# An antibody against a basic loop of a human tRNA methyltransferase

One arginine stood out at this site: the last of three consecutive basic residues, it met two glutamates and a phenylalanine of the starting antibody Fv. It belonged to our target, the TsaA-like domain of human tRNA (adenine(37)-N6)-methyltransferase.

Target: TEPVGYLESCFSAKNGTPRQPSICSYSRACLRIRKRIFNNPEHSLMGLEQFSHVWILFVFHKNGHLSCKAKVQPPRLNGAKTGVFSTRSPHRPNAIGLTLAKLEKVEGGAIYLSGIDMIHGTPVLDIKPYIAEYDSPQN

Starting antibody: VH: QVQLQESGAGLVKPSETLSLTCGVAGGSIDNASLSWIRQPPGKGLEWIGEIEFYEFTNYNPSLKSRVTISVDTSKSQFSLKLSSVTAADTAVYYCARGDLSRFVEAPLDYWGQGTLVTVSS VL: DIQMTQSPSILSASVGDRVTITCRASQSVSDVLAWYQQKPGKAPTLVIYDATKLYSGVPSRFSGTESGTEFTLTISSLQPDDFATYYCQQYLNPPFTFGQGTKLEIK

Predicted complex (target, then binder):
Amino acid sequence: TEPVGYLESCFSAKNGTPRQPSICSYSRACLRIRKRIFNNPEHSLMGLEQFSHVWILFVFHKNGHLSCKAKVQPPRLNGAKTGVFSTRSPHRPNAIGLTLAKLEKVEGGAIYLSGIDMIHGTPVLDIKPYIAEYDSPQN
Amino acid sequence: QVQLQESGAGLVKPSETLSLTCGVAGGSIDNASLSWIRQPPGKGLEWIGEIEFYEFTNYNPSLKSRVTISVDTSKSQFSLKLSSVTAADTAVYYCARGDLSRFVEAPLDYWGQGTLVTVSS
Amino acid sequence: DIQMTQSPSILSASVGDRVTITCRASQSVSDVLAWYQQKPGKAPTLVIYDATKLYSGVPSRFSGTESGTEFTLTISSLQPDDFATYYCQQYLNPPFTFGQGTKLEIK
């Protein structure tokens, strides 16, 4: 599957912490839709500005050299193991991540996002608007 | 500094497969478009194809049935196989890289030095 | 496929001259066009990307323009190091075709 774009982010590789926090204090990122995907990328984003949040489907691309196991030790469990599908661990078979980001701005063929911790250069496979009626559990 | 280096046999017999490898040093191949380009002696540049992370490939339609580009991320290498070669495939073969972490559409900002492959009986 | 047509094929000029090389795309490539310089026996090197943007380390005498499907590379005051073959390339839609080249020779 061809990425729709590669994320521009203030976070450097490895630890997810901005190298210069004062420059990147807003945890902001930009996704520019590649013209290879749509010759007029701005058309693919029409109407998206109506939404407060977007789902980002991405690849843990720095994870390609790590082993994958059926059980992992997520930080929330203080060393206890659980099944990988009960976590959002990057140590999973297809290394696909899903995150919800705040949509700050749609401009031209780009979207500007906040509240994300994805590293710079992360391949983005798809985006979808957050729609509370569909995405918020009613129970 | 990113450095690319082609390697492989410089002489290939007609009807056989041309096989080249490009090693990439000083930079990641994870966020890159990795391309092969060739240039027959005294002639212009011809784009052969590319591969991106996740093994997404695009090939020149004129060569598509004969071309395979692949990547070995563990070795930071990518390769070209061109099957059923003829004398028309004699050329200098270049590998090149575009940085998808810096550019939305990535130009080829680093090139290998090139290697001549001659197709001859 | 998008055809890239360069003109002229050969350009003779003297040091200090202003020279212009033209590249025309058979259909729109937006601004997704690069110019490369190639000296004999060497690999191409990137000069201009996104039609008008100067690549890092390239002298400011090089510039690019875009008008519709017509693109130009201009060298404002030709230096001895600039005698080379120049190629345009569109990199919007595969196959990422090159122009046929323009050889810039010393007069």
């Amino acid at each position: 599957t061809e990425p729709v774009g590669y994320l521009e982010s203030c976070f450097s590789a490895k630890n997810g912490t901005p190298r210069q926090p004062s420059i990147c204090s807003y945890s902001r990122a930009c996704l520019r839709i590649r013209k290879r995907i749509f010759n007029n990328p701005e058309h693919s984003l029409m109407g998206l500005e109506q939404f407060s949040h977007v789902w980002i489907l991405f690849v843990f691309h720095k994870n390609g050299h790590l082993s994958c196991k059926a059980k992992v030790q997520p930080p929330r469990l203080n060393g206890a193991k659980t099944g990988v599908f009960s976590t959002r661990s990057p140590h999973r078979p297809n290394a696909i991540g899903l995150t919800l980001a705040k949509l700050e701005k749609v401009e031209g063929g780009a979207i500007y996002l906040s509240g994300i911790d994805m590293i710079h250069g992360t391949p983005v496979l798809d985006i979808k608007p957050y729609i509370a009626e569909y995405d918020s559990p009613q129970n | 500094q990113v450095q690319l280096q082609e390697s492989g046999a410089g002489l290939v017999k007609p009807s056989e497969t041309l096989s080249l490898t490009c090693g990439v040093a000083g930079g990641s191949i994870d966020n890159a478009s990795l391309s092969w380009i060739r240039q027959p002696p005294g002639k212009g540049l011809e784009w052969i194809g590319e591969i991106e992370f996740y093994e997404f490939t695009n090939y020149n339609p004129s060569l598509k049935s004969r071309v395979t580009i692949s990547v070995d991320t563990s070795k930071s290498q990518f390769s070209l196989k061109l099957s059923s070669v003829t004398a028309a495939d004699t050329a200098v073969y270049y590998c090149a890289r575009g940085d998808l972490s810096r550019f939305v559409e990535a130009p080829l900002d680093y090139w290998g030095q090139g290697t001549l492959v001659t197709v001859s009986s | 496929d998008i055809q890239m047509t360069q003109s002229p094929s050969i350009l003779s000029a003297s040091v200090g001259d202003r020279v212009t090389i033209t590249c025309r795309a058979s259909q729109s490539v937006s601004d997704v066009l690069a110019w490369y310089q190639q000296k004999p026996g060497k690999a191409p090197t990137l000069v201009i990307y996104d039609a008008t943007k100067l690549y890092s380390g390239v002298p400011s005498r090089f510039s690019g323009t875009e008008s519709g499907t017509e693109f130009t590379l201009t060298i404002s005051s030709l230096q001895p190091d600039d005698f080379a073959t120049y190629y345009c390339q569109q990199y919007l839609n595969p196959p990422f075709t090159f122009g046929q080249g323009t050889k810039l020779e010393i007069k």

Every structure and effect here was computed, and none was confirmed by experiment. H: and L: mark the antibody's heavy and light chains, numbered sequentially, and unprefixed residues are the target's. A script made each mutant from the baseline, the best design so far.

## The aromatic contacts and their surroundings

We began with H:p.Phe53Pro, which removed a ring resting on His61. Predicted binding was about the same. Proline lay against Tyr6, and new contacts elsewhere may have offset the loss of H:Asp30's salt bridge to Lys62.

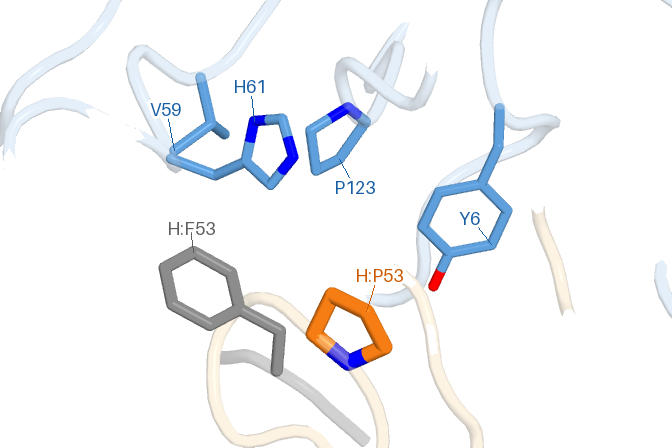
H:p.Phe53Pro, with the old side chain gray, the new one orange, and target Tyr6, Val59, His61 and Pro123 blue. These views use one predicted model apiece and draw its polar contacts as dashes; only those that persist from model to model count as bonds in the text.

In the light chain, L:p.Phe96Leu replaced the ring against Arg36. The predicted effect was neutral. Leucine hardly reached the arginine, suggesting that this ring contact was dispensable.

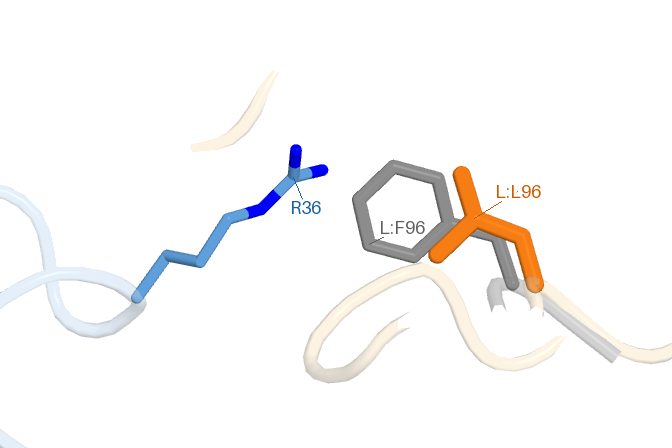
L:p.Phe96Leu beside Arg36.

H:p.Phe53Asn exchanged the ring on His61 for an amide. The modelled interaction held steady. Asparagine met Tyr6 and hydrogen-bonded to the Gly121 backbone while H:Asn31 lost its own bond there, apparently an even trade.

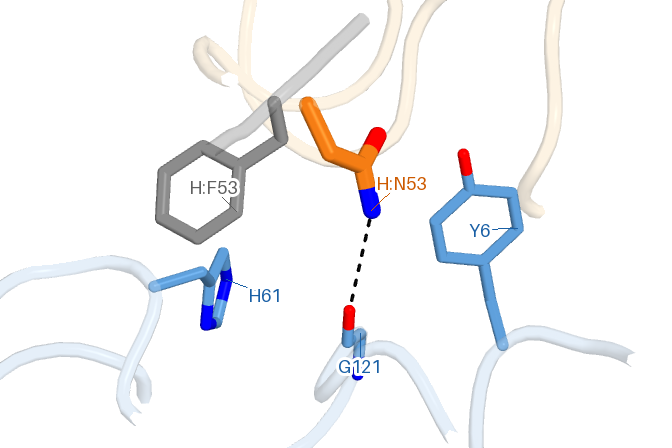
H:p.Phe53Asn near Tyr6, His61 and Gly121, with the old binder laid onto the new pose.

H:p.Ile29Leu altered a residue without a lasting target contact. Expected affinity hardly moved. Leucine likewise made no steady contact, and the starting design remained the baseline.

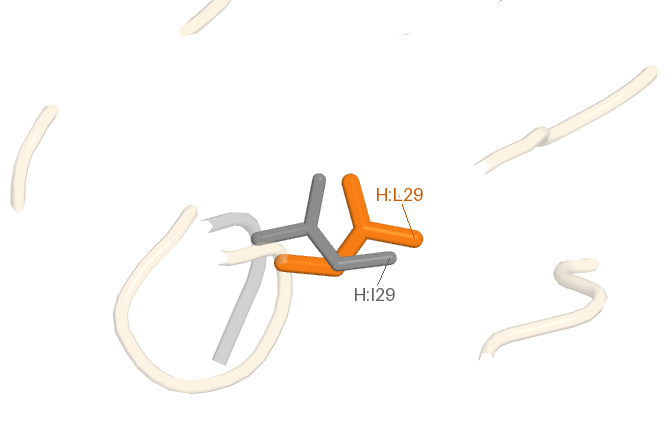
H:p.Ile29Leu, with no target residue close enough to draw.

## CDR-H3 and the basic loop

H:p.Glu105Asp shortened an acid that lay against Lys35 and bonded to its backbone. This mutant was predicted to bind better and became the baseline. Aspartate kept those contacts, touched Arg34 and added a hydrogen bond to the Arg36 backbone. The shorter side chain probably placed its carboxylate where successive backbone amides could share it.

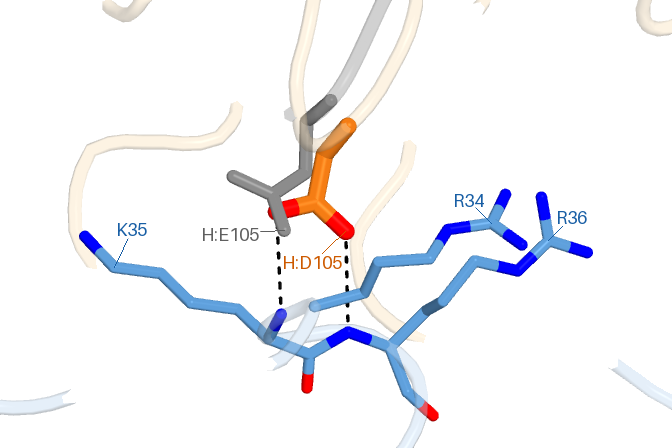
H:p.Glu105Asp beside Arg34, Lys35 and Arg36.

Next door, H:p.Val104Pro replaced a valine nestled against Arg32 and Arg34. The predicted effect was negative, so valine stayed. Proline retained both contacts, and its backbone gained a hydrogen bond to Arg34. The cost may have arisen farther away, where H:Asn31 lost its bond to Gly121 and H:Phe53 left His61.

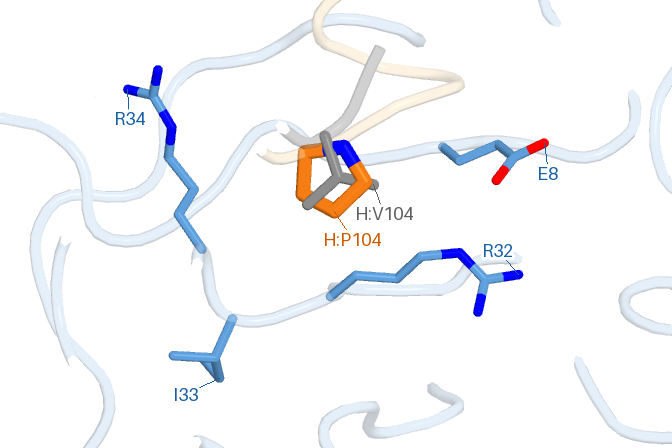
H:p.Val104Pro with Glu8, Arg32, Ile33 and Arg34.

H:p.Phe56His, H:p.Val104Phe and L:p.Leu92Ser came together. H:Phe56 had touched Thr1 and Glu2, H:Val104 Arg32 and Arg34, and L:Leu92 Lys35 and Asn39. The modelled interaction got far weaker. The antibody could not be placed reliably, so contacts offered no explanation, and no single substitution could be blamed.

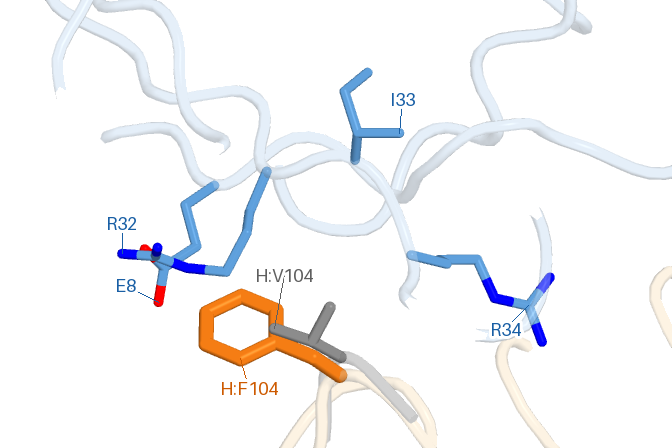
H:p.Val104Phe with Glu8, Arg32, Ile33 and Arg34.

Another mutant combined H:p.Phe53Ser, H:p.Leu100Glu and H:p.Ser101His. The phenylalanine had rested on His61 and Pro123 and the leucine on Tyr6, while the serine grazed His120. The combination was predicted to destabilize the complex severely, and no trustworthy arrangement emerged. Putting a charge against Tyr6 may have been costly, but that change was never isolated.

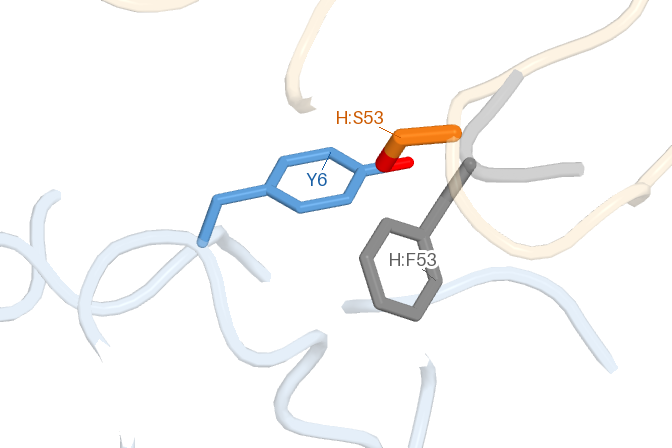
H:p.Phe53Ser near Tyr6, with the old binder laid onto the new pose.

## The CDR1 loops and their neighbours

H:p.Asn31Leu removed the amide bonded to the Gly121 backbone. Predicted affinity stayed level, and the baseline was kept. Leucine settled against Gly121, so nonpolar contact seemed able to stand in for the hydrogen bond.

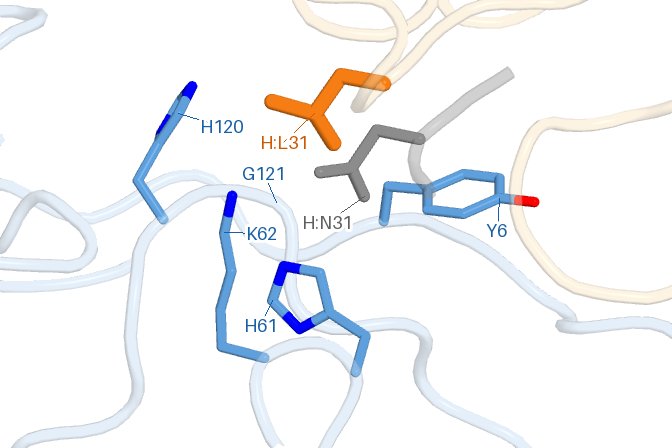
H:p.Asn31Leu among Tyr6, His61, Lys62, His120 and Gly121.

H:p.Phe53Pro was then tried in the H:Asp105 baseline, where the ring touched His61 and Pro123. The predicted effect was again neutral. Proline met Tyr6 and its neighbours gained contacts, perhaps balancing the lost polar links to Lys62 and Gly121.

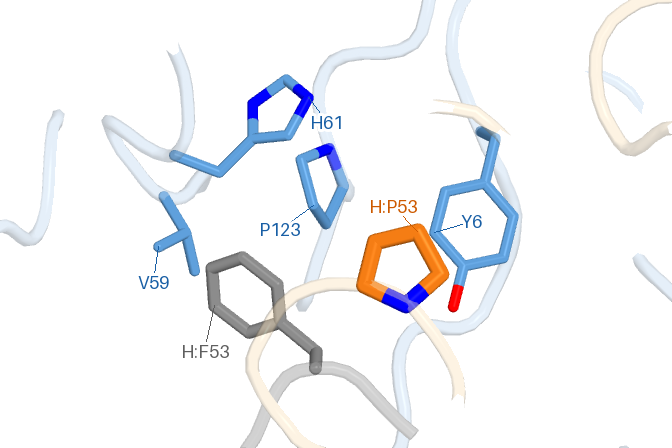
H:p.Phe53Pro with Tyr6, Val59, His61 and Pro123.

L:p.Ser30Asn enlarged a residue that only brushed Lys35. The mutant was predicted to bind about as well and was not kept. Asparagine hydrogen-bonded to the Asn39 backbone, but H:Phe53 lost His61 and Pro123, possibly cancelling any benefit.

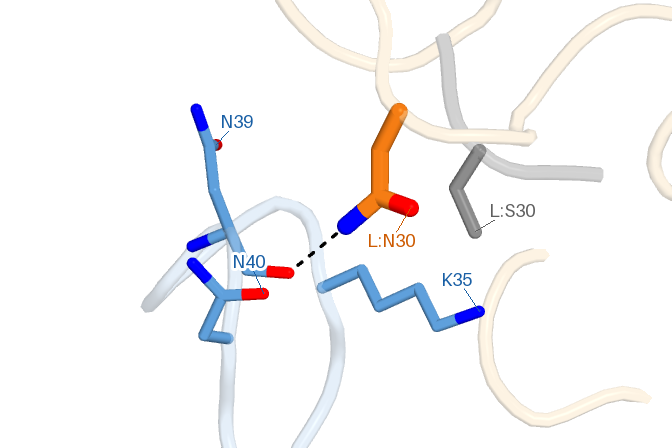
L:p.Ser30Asn near Lys35, Asn39 and Asn40.

H:p.Asn31Leu, H:p.Tyr54Gly and H:p.Val104Pro were made jointly. The asparagine had bonded to Gly121, the tyrosine had no steady partner, and the valine lay against Arg32 and Arg34. The modelled interaction got stronger, and all three entered the baseline.

Leucine now touched Tyr6 and Gly121, glycine had no steady contact, and proline held both arginines, with a backbone hydrogen bond to Arg34. Nearby, the H:Phe53 backbone bonded to Tyr6, and H:Phe56 moved onto Pro3 and Pro123. Alone, the leucine had been neutral and the proline unfavorable. Perhaps the small, flexible glycine let CDR-H2 resettle and accommodate them, but it was never tested separately.

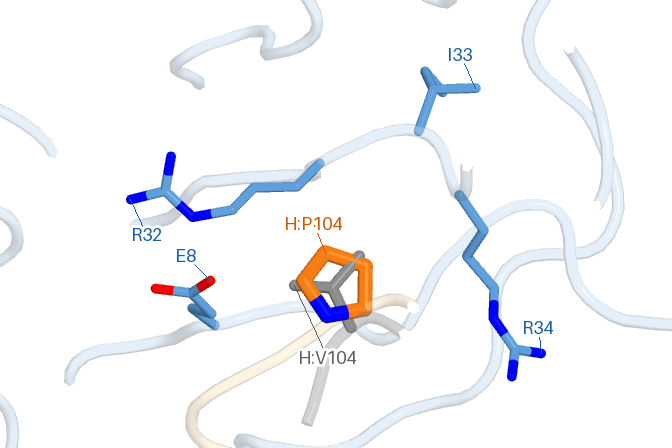
H:p.Val104Pro beside Glu8, Arg32, Ile33 and Arg34.

## From the basic loop to the surface around Tyr6 and Pro3

H:p.Asp105Glu restored the longer acid. Aspartate had touched Arg34 and Lys35, bonded to the Lys35 and Arg36 backbones, and formed a salt bridge with Arg36. The substitution was expected to reduce affinity and was dropped. Glutamate kept the backbone bonds but lost the salt bridge and the Arg34 contact, while H:Pro104 stopped packing against its arginines. With the charge unchanged, length was the likely cause.

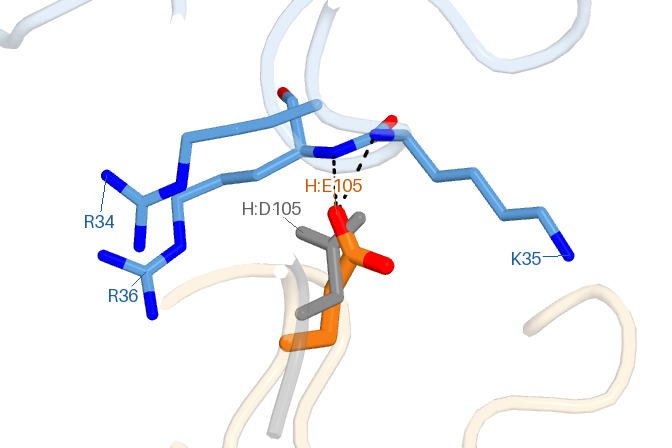
H:p.Asp105Glu beside Arg34, Lys35 and Arg36.

H:p.Leu31Ile, H:p.Phe56Tyr and L:p.Leu92Trp changed three nonpolar residues. H:Leu31 had met Tyr6 and Gly121; H:Phe56, Pro3, Pro123 and Leu125; and L:Leu92, Lys35 and Asn39. The predicted effect was strongly negative. Added bulk or altered branching may have spoiled the fit, though the modelled placement was too uncertain to tell.

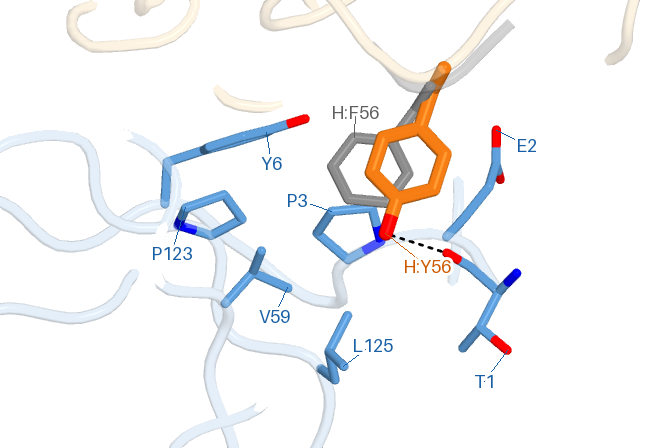
H:p.Phe56Tyr with Thr1, Glu2, Pro3, Tyr6, Val59, Pro123 and Leu125.

H:p.Phe53Pro returned, now replacing a residue that touched His61 and Tyr6 and bonded to Tyr6 through its backbone. It was predicted to stabilize the complex and joined the baseline. Proline rested on Tyr6, and H:Glu52 regained its hydrogen bond to that tyrosine. Having been neutral twice, proline probably depended on the changed surroundings, perhaps forming a favorable turn with H:Gly54.

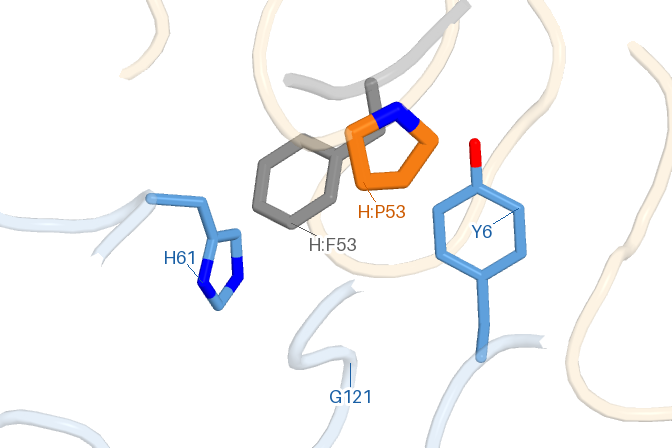
H:p.Phe53Pro with Tyr6, His61 and Gly121.

H:p.Phe56Trp enlarged the ring lying on Pro3 and Pro123. Modelled binding was essentially unchanged, so phenylalanine stayed. Tryptophan spread over Thr1, Glu2, Pro3 and Leu125 and bonded to the Thr1 backbone. Those gains may have been offset as H:Leu31 and H:Glu52 lost contacts with Tyr6, and H:Glu52 approached the like charge of Glu2.

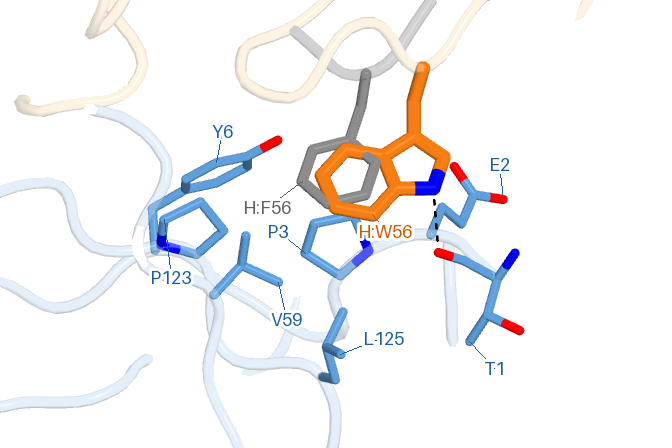
H:p.Phe56Trp with Thr1, Glu2, Pro3, Tyr6, Val59, Pro123 and Leu125.

H:p.Asp30Val, H:p.Phe56Trp and L:p.Asp31Val changed that same ring along with the acids paired with Lys62 and Lys35, respectively. This mutant was predicted to bind worse. Tryptophan again made broad contact, but the valines only skimmed the lysines. Since tryptophan alone had been neutral, the lost salt bridges were the likelier cause, although their shares could not be separated.

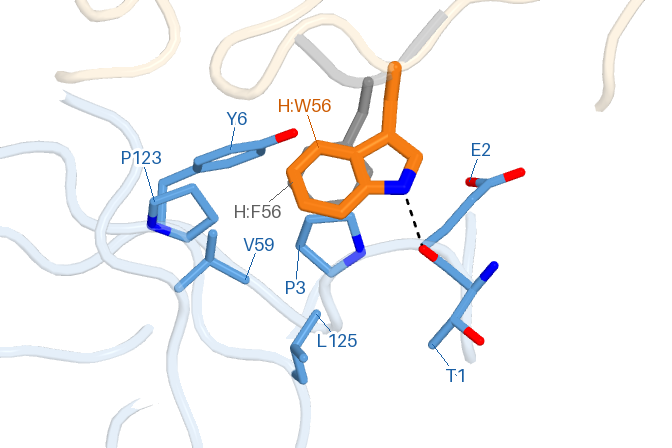
H:p.Phe56Trp among Thr1, Glu2, Pro3, Tyr6, Val59, Pro123 and Leu125.

## The whole interface

The best design carried H:p.Asn31Leu, H:p.Phe53Pro, H:p.Tyr54Gly, H:p.Val104Pro and H:p.Glu105Asp. It was predicted to bind far better than the start, with moderate confidence in its interface.

Its sequence: VH: QVQLQESGAGLVKPSETLSLTCGVAGGSIDLASLSWIRQPPGKGLEWIGEIEPGEFTNYNPSLKSRVTISVDTSKSQFSLKLSSVTAADTAVYYCARGDLSRFPDAPLDYWGQGTLVTVSS VL: DIQMTQSPSILSASVGDRVTITCRASQSVSDVLAWYQQKPGKAPTLVIYDATKLYSGVPSRFSGTESGTEFTLTISSLQPDDFATYYCQQYLNPPFTFGQGTKLEIK

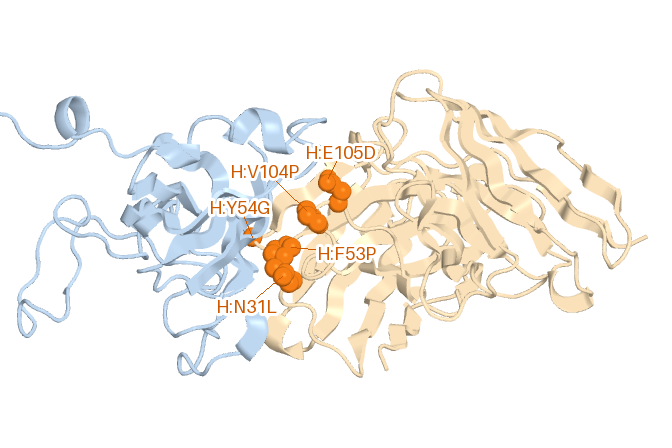
The final complex, with the target pale blue, the binder pale orange and side chains differing from the start as orange spheres.

So what did this target want? The predictions favored acids around its basic loop, most clearly the short H:Asp105 against the backbone of Lys35 and Arg36. H:Glu50 and H:Glu52 paired with Arg36, H:Glu52 also with Arg34, and L:Asp31 with Lys35, while H:Asp30 met Lys62 on another loop. H:Pro104 and L:Leu92 supplied nonpolar packing against the basic residues.

Around Tyr6, the favored design used nonpolar H:Leu31, H:Pro53 and H:Leu100, with an aromatic H:Phe56 over Pro3 and Pro123. H:Leu31, H:Gly54 and H:Pro104 helped as a set, and H:Pro53 helped only in their company. The predictions argued against lengthening H:Asp105, removing both lysine-paired acids, or changing several packing residues at once to polar or bulkier ones. An extra contact brought little predicted benefit when it displaced others.